# Nanobody mutations against an Acidihalobacter globin

Target, a globin from Acidihalobacter: MPTRRLNPLCDRIGRENVERVIAEFYLLLRSDDLLSPFFVDLKNPAEHERRIVEYWWIAMGGKPLGAPVETGMVSVHAGLGLTAAHFERWLELFRKTLDSSLDPPLAKAWMIMAGGVAARLRSALAIV

Starting nanobody, numbered sequentially rather than by an antibody scheme: EVQLVESGGGLVQAGGSLRLSCVASGISVEFQLLAWYRQPPGNERDWVATIVNEYTSYADSVKGRFTVSRDNAKNTLYLQMNSLEPEDTATYYCWDWFYNIWGQGTLVTVSS

In silico complex, binder last:
């Protein structure tokens, strides 16, 4: 879980860089043999990516500006048929994006957080 | 099992104050994005306030009058409501973003 400090991770990375990382990550997701089926039929991909940026901004210590955007993490992923391999591939692609986009201390910090979120979601969905 | 249970609603005169509680089980309130919503009679559910990490945020209609807080030792989310107005009459719900879980609600009636 992120911890609020005088200089939170979101501010160290910067809003523009958070947006760029998510955009680059979604390019990888849409072209990945295993994961692309979950993303090719999104009705409004730009709005989806905006919601993901907002999620990570808040998770990294950013201030929420209004009503929470979207339903809960578990409910939006339930029923998709996700497997351990999907989570592992997701984390692999995210790590790749972070390492190519950010200075190593920032990439590492965000990757640790992403690992925790994925583990919590995987456990909540009962995916061994 | 994750559960949220609201309490503290009741009848209060305009200008009065009330504190709502939302007791969580199965999760820690310390690490969750939690929110208060309200549903006025005959209307849709409206966002009231959010708490996550050290930050809070509020709908414009309640800014300066309502305060959301948490007590980690009691695993409880609070909504302190001051300077209540008749239009604050609603059933108030707490909500957990991660699990998409709602409490059953607590009714607040503000009389003029």
């Amino acid at each position: 879980m992120p911890t609020r400090r005088l200089n939170p991770l979101c501010d160290r990375i910067g809003r523009e860089n958070v947006e760029r990382v998510i955009a680059e990550f979604y390019l990888l997701l849409r072209s990945d043999d295993l994961l692309s089926p979950f993303f090719v039929d999104l009705k409004n991909p730009a709005e989806h990516e905006r919601r993901i940026v907002e999620y990570w901004w808040i998770a990294m210590g950013g201030k929420p500006l209004g009503a929470p955007v979207e339903t809960g993490m578990v409910s939006v992923h339930a029923g998709l048929g996700l497997t351990a391999a999907h989570f592992e591939r997701w984390l692999e692609l995210f790590r790749k994006t972070l390492d190519s986009s950010l200075d190593p201390p920032l990439a590492k910090a965000w990757m640790i957080m992403a690992g925790g979120v994925a583990a919590r979601l995987r456990s909540a969905l009962a995916i061994v | 099992e994750v559960q949220l249970v609201e309490s503290g609603g009741g009848l209060v005169q305009a200008g009065g104050s009330l504190r709502l509680s939302c007791v969580a089980s199965g999760i820690s309130v310390e690490f969750q994005l939690l929110a208060w919503y309200r549903q006025p009679p005959g209307n849709e559910r409206d966002w009231v306030a959010t708490i996550v990490n050290e930050y809070t945020s509020y709908a414009d209609s309640v800014k300066g009058r309502f305060t959301v807080s948490r007590d980690n030792a009691k695993n409880t989310l609070y909504l302190q409501m001051n300077s209540l107005e008749p239009e604050d009459t609603a059933t108030y719900y707490c909500w957990d973003w991660f699990y998409n879980i709602w409490g059953q609600g607590t009714l607040v009636t503000v009389s003029s």

Every structure and change in binding described here is a computed prediction, not a measurement.

## CDR3 and CDR2 along the target's loops

Relative to the starting design, W97D is predicted to favor complex formation. In the binder's CDR3, Trp97 lies against target Tyr55 and Met73 and hydrogen-bonds to the backbone of Thr71. Asp97 gives up the ring contacts but hydrogen-bonds to both Thr71 and Gly72, while binder Asn100 loses its bond to target Ser75. A short polar side chain may suit the exposed backbone of this loop. This design becomes the incumbent.

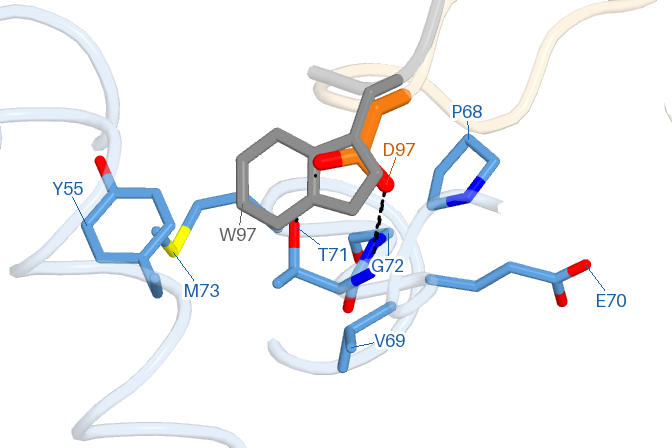
W97D beside target Tyr55 and the Pro68 to Met73 loop, with the old side chain gray, the new one orange and target residues blue. These views use one predicted model apiece and draw its polar contacts as dashes; the description keeps to bonds found in a majority of the models.

The Y55A/S57Y/Y99H variant is expected to associate far less readily than the incumbent. Beforehand, the binder's CDR2 rests Tyr55 on target Lys63 and Pro64, with Ser57 grazing Pro64, and its CDR3 sets Tyr99 against Val74 and Ala124. The variant cannot be placed reliably on the target. Lost aromatic surface or crowding at position 57 could be responsible, but the mutations cannot be separated.

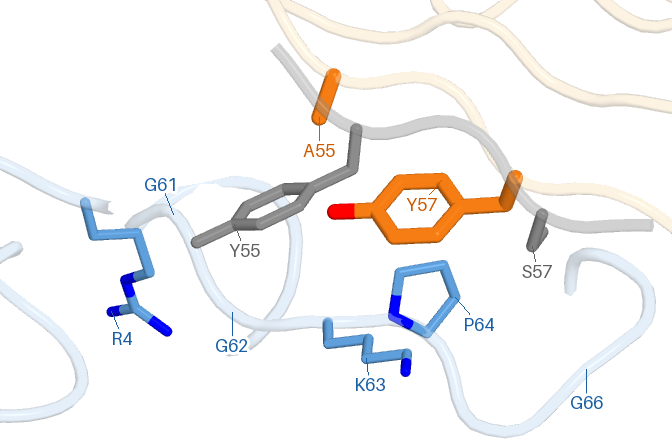
Y55A and S57Y near target Gly62, Lys63 and Pro64.

Following W95V, the complex shows severely impaired binding in the prediction. Binder Trp95, at the base of CDR3, lies against target Pro68 and Glu70, and with valine no dependable binding mode emerges. Proline rings stack well on aromatic faces, and valine probably cannot supply that surface.

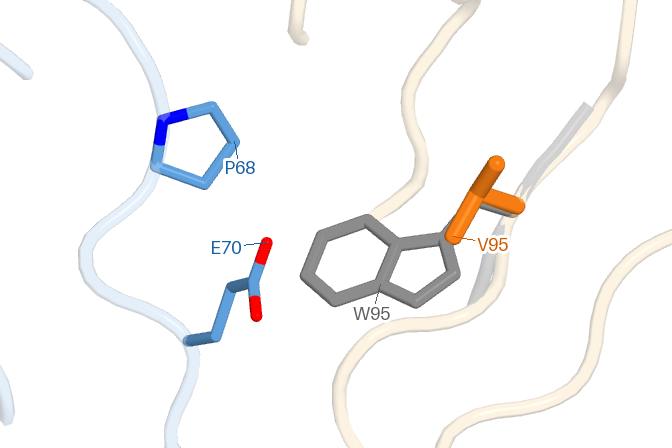
W95V near target Pro68 and Glu70, with the variant laid onto the earlier design's pose.

## CDR1 and CDR2

After L33S, predicted affinity is about level with the incumbent's. Binder Leu33, in CDR1, touches target Ile58 and Pro68, whereas serine makes no lasting contact. Elsewhere, binder Thr50 meets Pro68, Glu54 meets Arg4, and Asn100 regains its bond to Ser75, which may offset the loss. Leu33 stays.

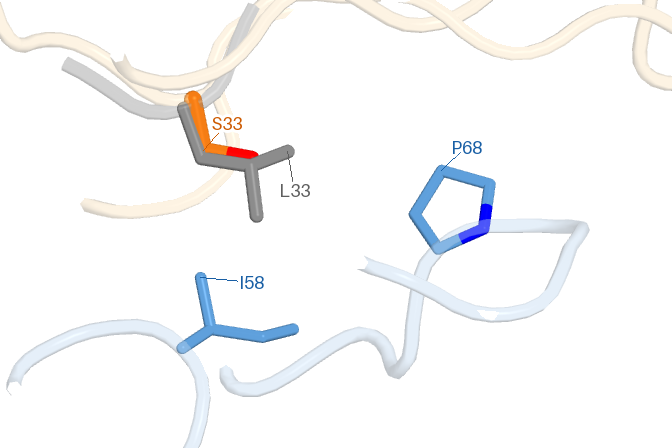
L33S near target Ile58 and Pro68.

S57T seems, in the model, to favor complex formation. Binder Ser57 only brushes target Pro64, while Thr57 sits against Gly61, suggesting that CDR2 settles differently on this loop. Threonine keeps the hydroxyl and adds a methyl group, a modest addition that could fit where glycine leaves the backbone accessible. The mutation is carried forward.

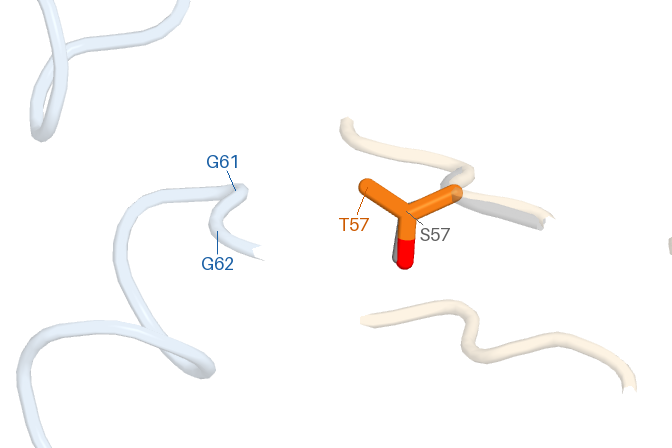
S57T beside target Gly61 and Gly62, with the old binder laid onto the new pose.

The F31G/V52T/F98M variant is predicted to associate more readily than the incumbent. Binder Phe31 hardly reaches target Arg120, but Gly31 hydrogen-bonds to it through the backbone, as Gln32 loses its own bond there. Thr52 has less contact with target Ala59 than valine does, while binder Leu33 picks up Ala59 and Glu54 picks up Met113.

Like phenylalanine, binder Met98 pairs its backbone with target Met73 and Val74 and nestles against those residues, Arg120 and Leu121. Its flexible, nonpolar chain plausibly suits this site, though no single mutation can take the credit. All three join the incumbent.

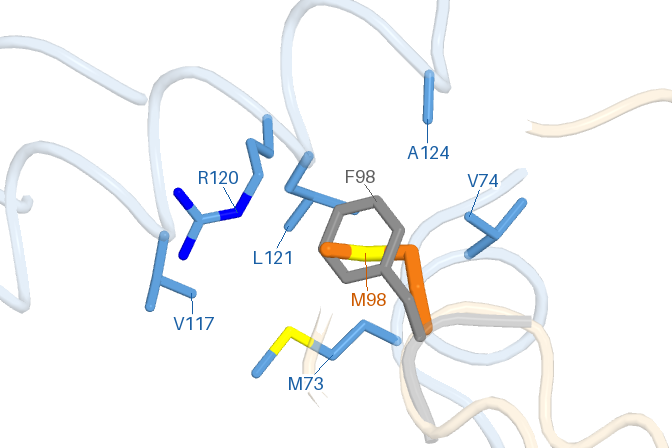
F98M among target Met73, Val74, Val117, Arg120, Leu121 and Ala124.

Following V29I, the modelled complex shows improved binding. Neither valine nor isoleucine at this CDR1 position of the binder keeps a contact with the target, so the contacts do not explain the gain. An effect on loop shape is possible. Ile29 is carried forward.

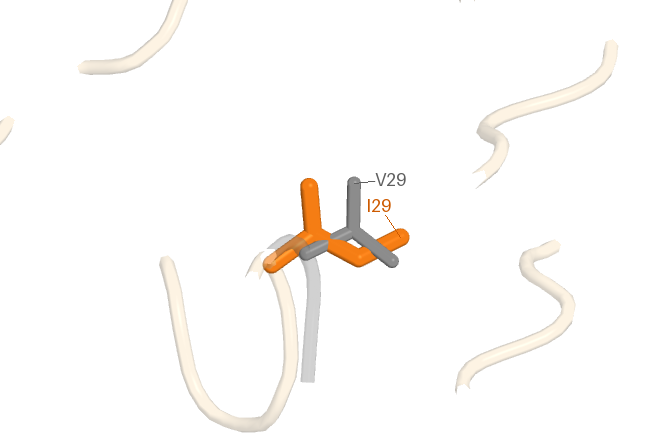
V29I, with no target residue close enough to be drawn.

After G31P, the binder is expected to lose a great deal of affinity. Pro31 retains the backbone hydrogen bond to target Arg120 and adds contact with that residue. Binder Asn100 gains a bond to the backbone of Val69, and Asp97 loses touch with target Tyr55. These small shifts hardly explain the loss; proline's rigid backbone may strain CDR1. Gly31 stays.

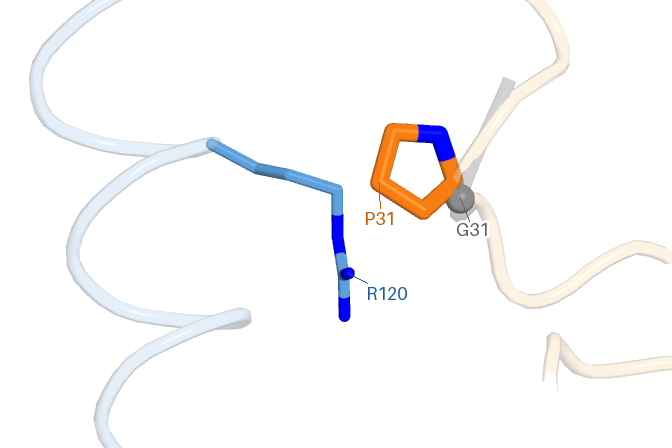
G31P beside target Arg120.

## The target's loops and Arg120

Relative to the incumbent, N100R is predicted to disfavor complex formation. In the binder's CDR3, Asn100 hydrogen-bonds to the backbone of target Glu70 and touches Glu70 and Gly72. Arginine spreads along Val69 to Gly72 and bonds to the Thr71 backbone instead, with no salt bridge to Glu70. Its wider reach may not repay the cost of confining a long, charged chain. Asn100 stays.

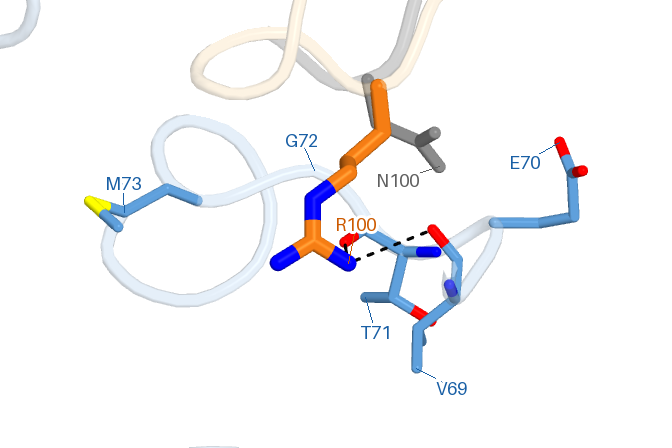
N100R along target Val69 to Met73.

The Y58I variant is computed to associate about as readily as the incumbent. Both tyrosine and isoleucine at this CDR2 position only skim target Lys63, so the binder's ring appears to contribute little. The incumbent keeps Tyr58.

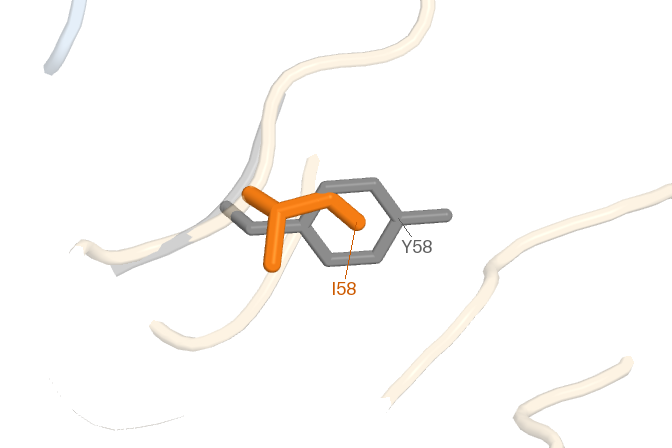
Y58I, with no target residue near enough to be drawn.

Following G31D/Q32L/N53R, predicted binding is impaired. Binder Asp31 keeps the backbone bond to target Arg120 and adds contact, but forms no salt bridge despite its charge. Leu32 is as marginal to Arg120 as glutamine, and Arg53 loses asparagine's faint contact with it. Losing glycine's flexibility or bringing like charges together could cost something, but neither is isolated. None of these mutations is kept.

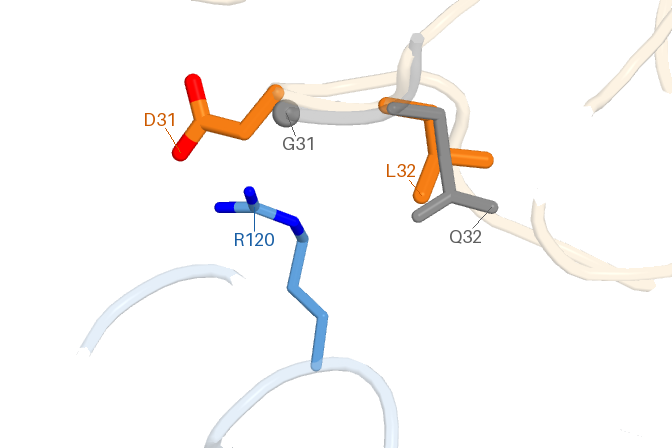
G31D and Q32L near target Arg120.

## Aromatic positions in CDR2 and CDR3

After Y55W, the binder shows a predicted loss in affinity. Binder Tyr55 now occupies a different site than in the early designs, against target Pro8, Met60, Gly61 and Met113, with a hydrogen bond to the backbone of Leu9. Tryptophan touches all these residues but lacks that bond. Binder Thr57 gains contact and a hydrogen bond with Gly61, while Glu54 leaves Met113. The site seems to favor tyrosine's pairing of ring and hydroxyl, and Tyr55 stays.

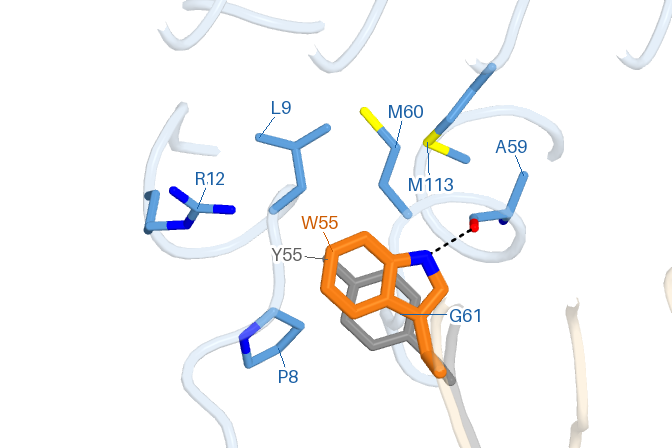
Y55W among target Pro8, Leu9, Met60, Gly61 and Met113.

W95I is predicted to disfavor complex formation strongly. Binder Trp95 still covers target Pro68, and with isoleucine the model finds no convincing arrangement of the complex. As with valine, a branched hydrophobic side chain is not enough. The broad ring probably matters, either against Pro68 or as a support for CDR3.

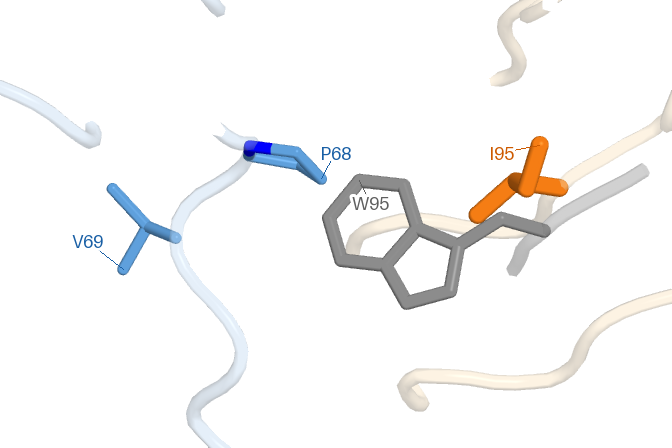
W95I near target Pro68 and Val69.

The G31R/Y55L/Y58L variant is expected to associate much less readily than the incumbent. Binder Arg31 keeps the backbone bond to target Arg120, and Leu58 drifts clear of Lys63. Leu55 holds only Pro8, giving up Met60, Gly61, Met113 and the bond to Leu9. Binder Glu54 also leaves Met113, although Thr52 gains contact with Ala59, and Thr57 and Asp97 bond to target Gly61 and Tyr55, respectively. The underfilled site at binder position 55 is a likely cause, but the arginine may contribute too. The incumbent stands.

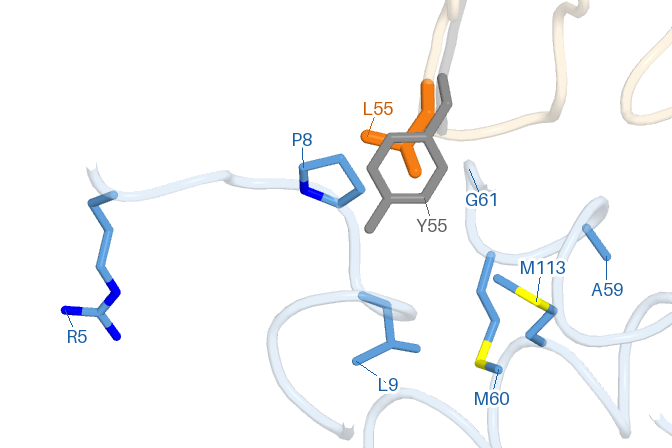
Y55L near target Pro8, Leu9, Met60, Gly61 and Met113.

## Around target Met73 and Arg120

Following M98A, modelled binding is essentially unchanged. Binder Ala98 loses methionine's contacts with target Met73, Arg120 and Leu121, yet keeps the backbone pairing with Met73 and Val74. Binder Thr52 gains contact with Ala59, Trp95 with Glu70, and Asp97 bonds to the Thr71 backbone. Either these compensate, or the backbone pairing supplies most of this position's value. Met98 stays.

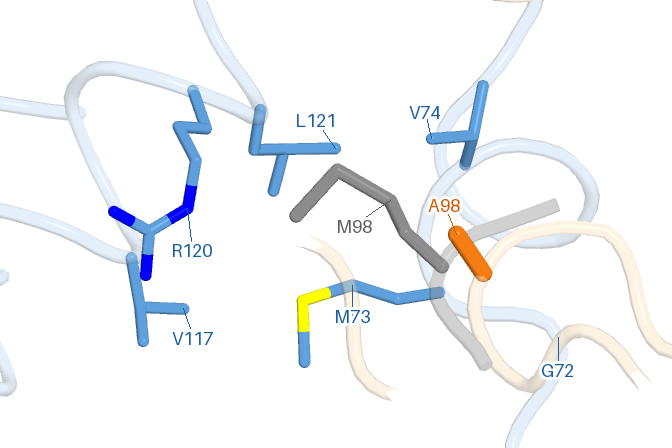
M98A near target Met73, Val74, Arg120 and Leu121.

After M98Y, a large loss in affinity is predicted. Binder Tyr98 preserves the backbone pairing, touches target Met73, Val74 and Arg120, and hydrogen-bonds to the backbone of Leu121 instead of resting against that residue. Since earlier designs accommodate phenylalanine, the ring alone is an unlikely culprit. The hydroxyl may make the side chain too long or too polar for this site, and the mutation is dropped.

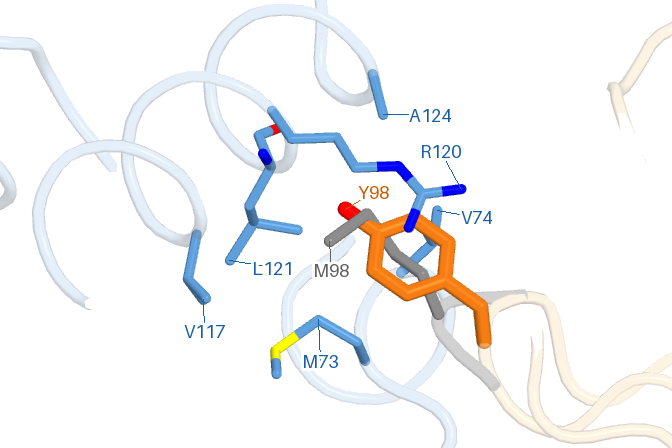
M98Y among target Met73, Val74, Arg120, Leu121 and Ala124.

Relative to the incumbent, Q32D/E54F/D97L seems to leave predicted complex formation unaffected. Binder Asp32 turns glutamine's faint contact with target Arg120 into a salt bridge, and the backbone bonding to Arg120 passes from Gly31 to Ser28 and Glu30. Phe54 meets Met113 as glutamate does, and Leu97 adds Met73 to aspartate's contact with target Tyr55. The changes may cancel or may each matter little, and the incumbent is retained.

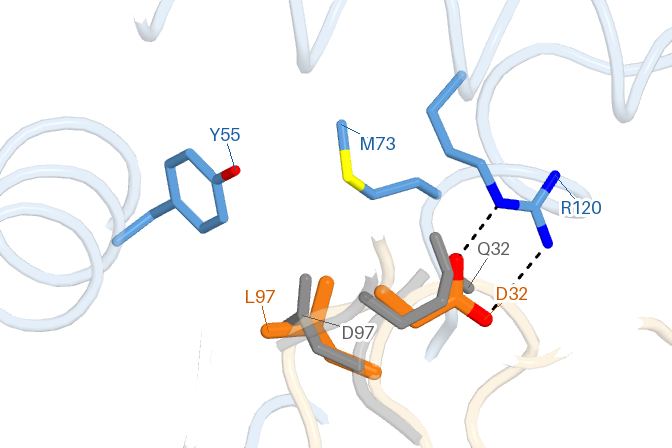
D97L and Q32D near target Tyr55, Met73 and Arg120.

## The complex as a whole

The best design carries V29I/F31G/V52T/S57T/W97D/F98M. It is predicted to bind far better than the starting nanobody, with a confidently modelled interface.

Its sequence: EVQLVESGGGLVQAGGSLRLSCVASGISIEGQLLAWYRQPPGNERDWVATITNEYTTYADSVKGRFTVSRDNAKNTLYLQMNSLEPEDTATYYCWDDMYNIWGQGTLVTVSS

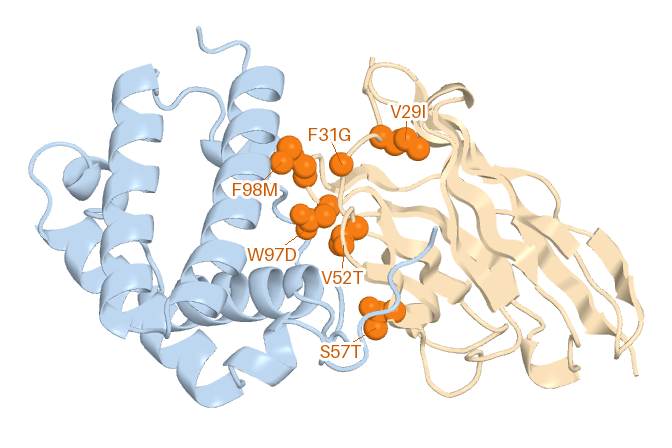
The whole final complex, with the target pale blue, the binder pale orange and side chains that differ from the start as orange spheres.

## What this target wants

The predictions favor two aromatic anchors on the binder. Trp95 covers target Pro68, flanked by framework Tyr37 and Trp102. Tyr55 fits among target Pro8, Met60, Gly61 and Met113 while bonding to the Leu9 backbone. Between these sites, the binder's framework sets Trp47 against target Lys63 and Pro64 and pairs Asp60 with Lys63 in a salt bridge, though these framework positions are untested.

In CDR3, the predictions favor backbone pairing of position 98 with target Met73 and Val74, with a nonpolar side chain such as methionine or alanine. Compact polar residues suit the neighboring loop: aspartate over tryptophan at binder position 97, although leucine is tolerated in combination, and asparagine over arginine at 100. Threonine is preferred to serine at 57, and isoleucine to valine at 29 for reasons the contacts do not reveal. Glycine at 31 appears to suit the backbone's approach to target Arg120, while positions 33 and 58 accept the single substitutions tried.

The predictions argue against valine or isoleucine at binder position 95, replacing Tyr55, proline at 31 and tyrosine at 98. An added contact or hydrogen bond is not in itself a reason to expect tighter binding.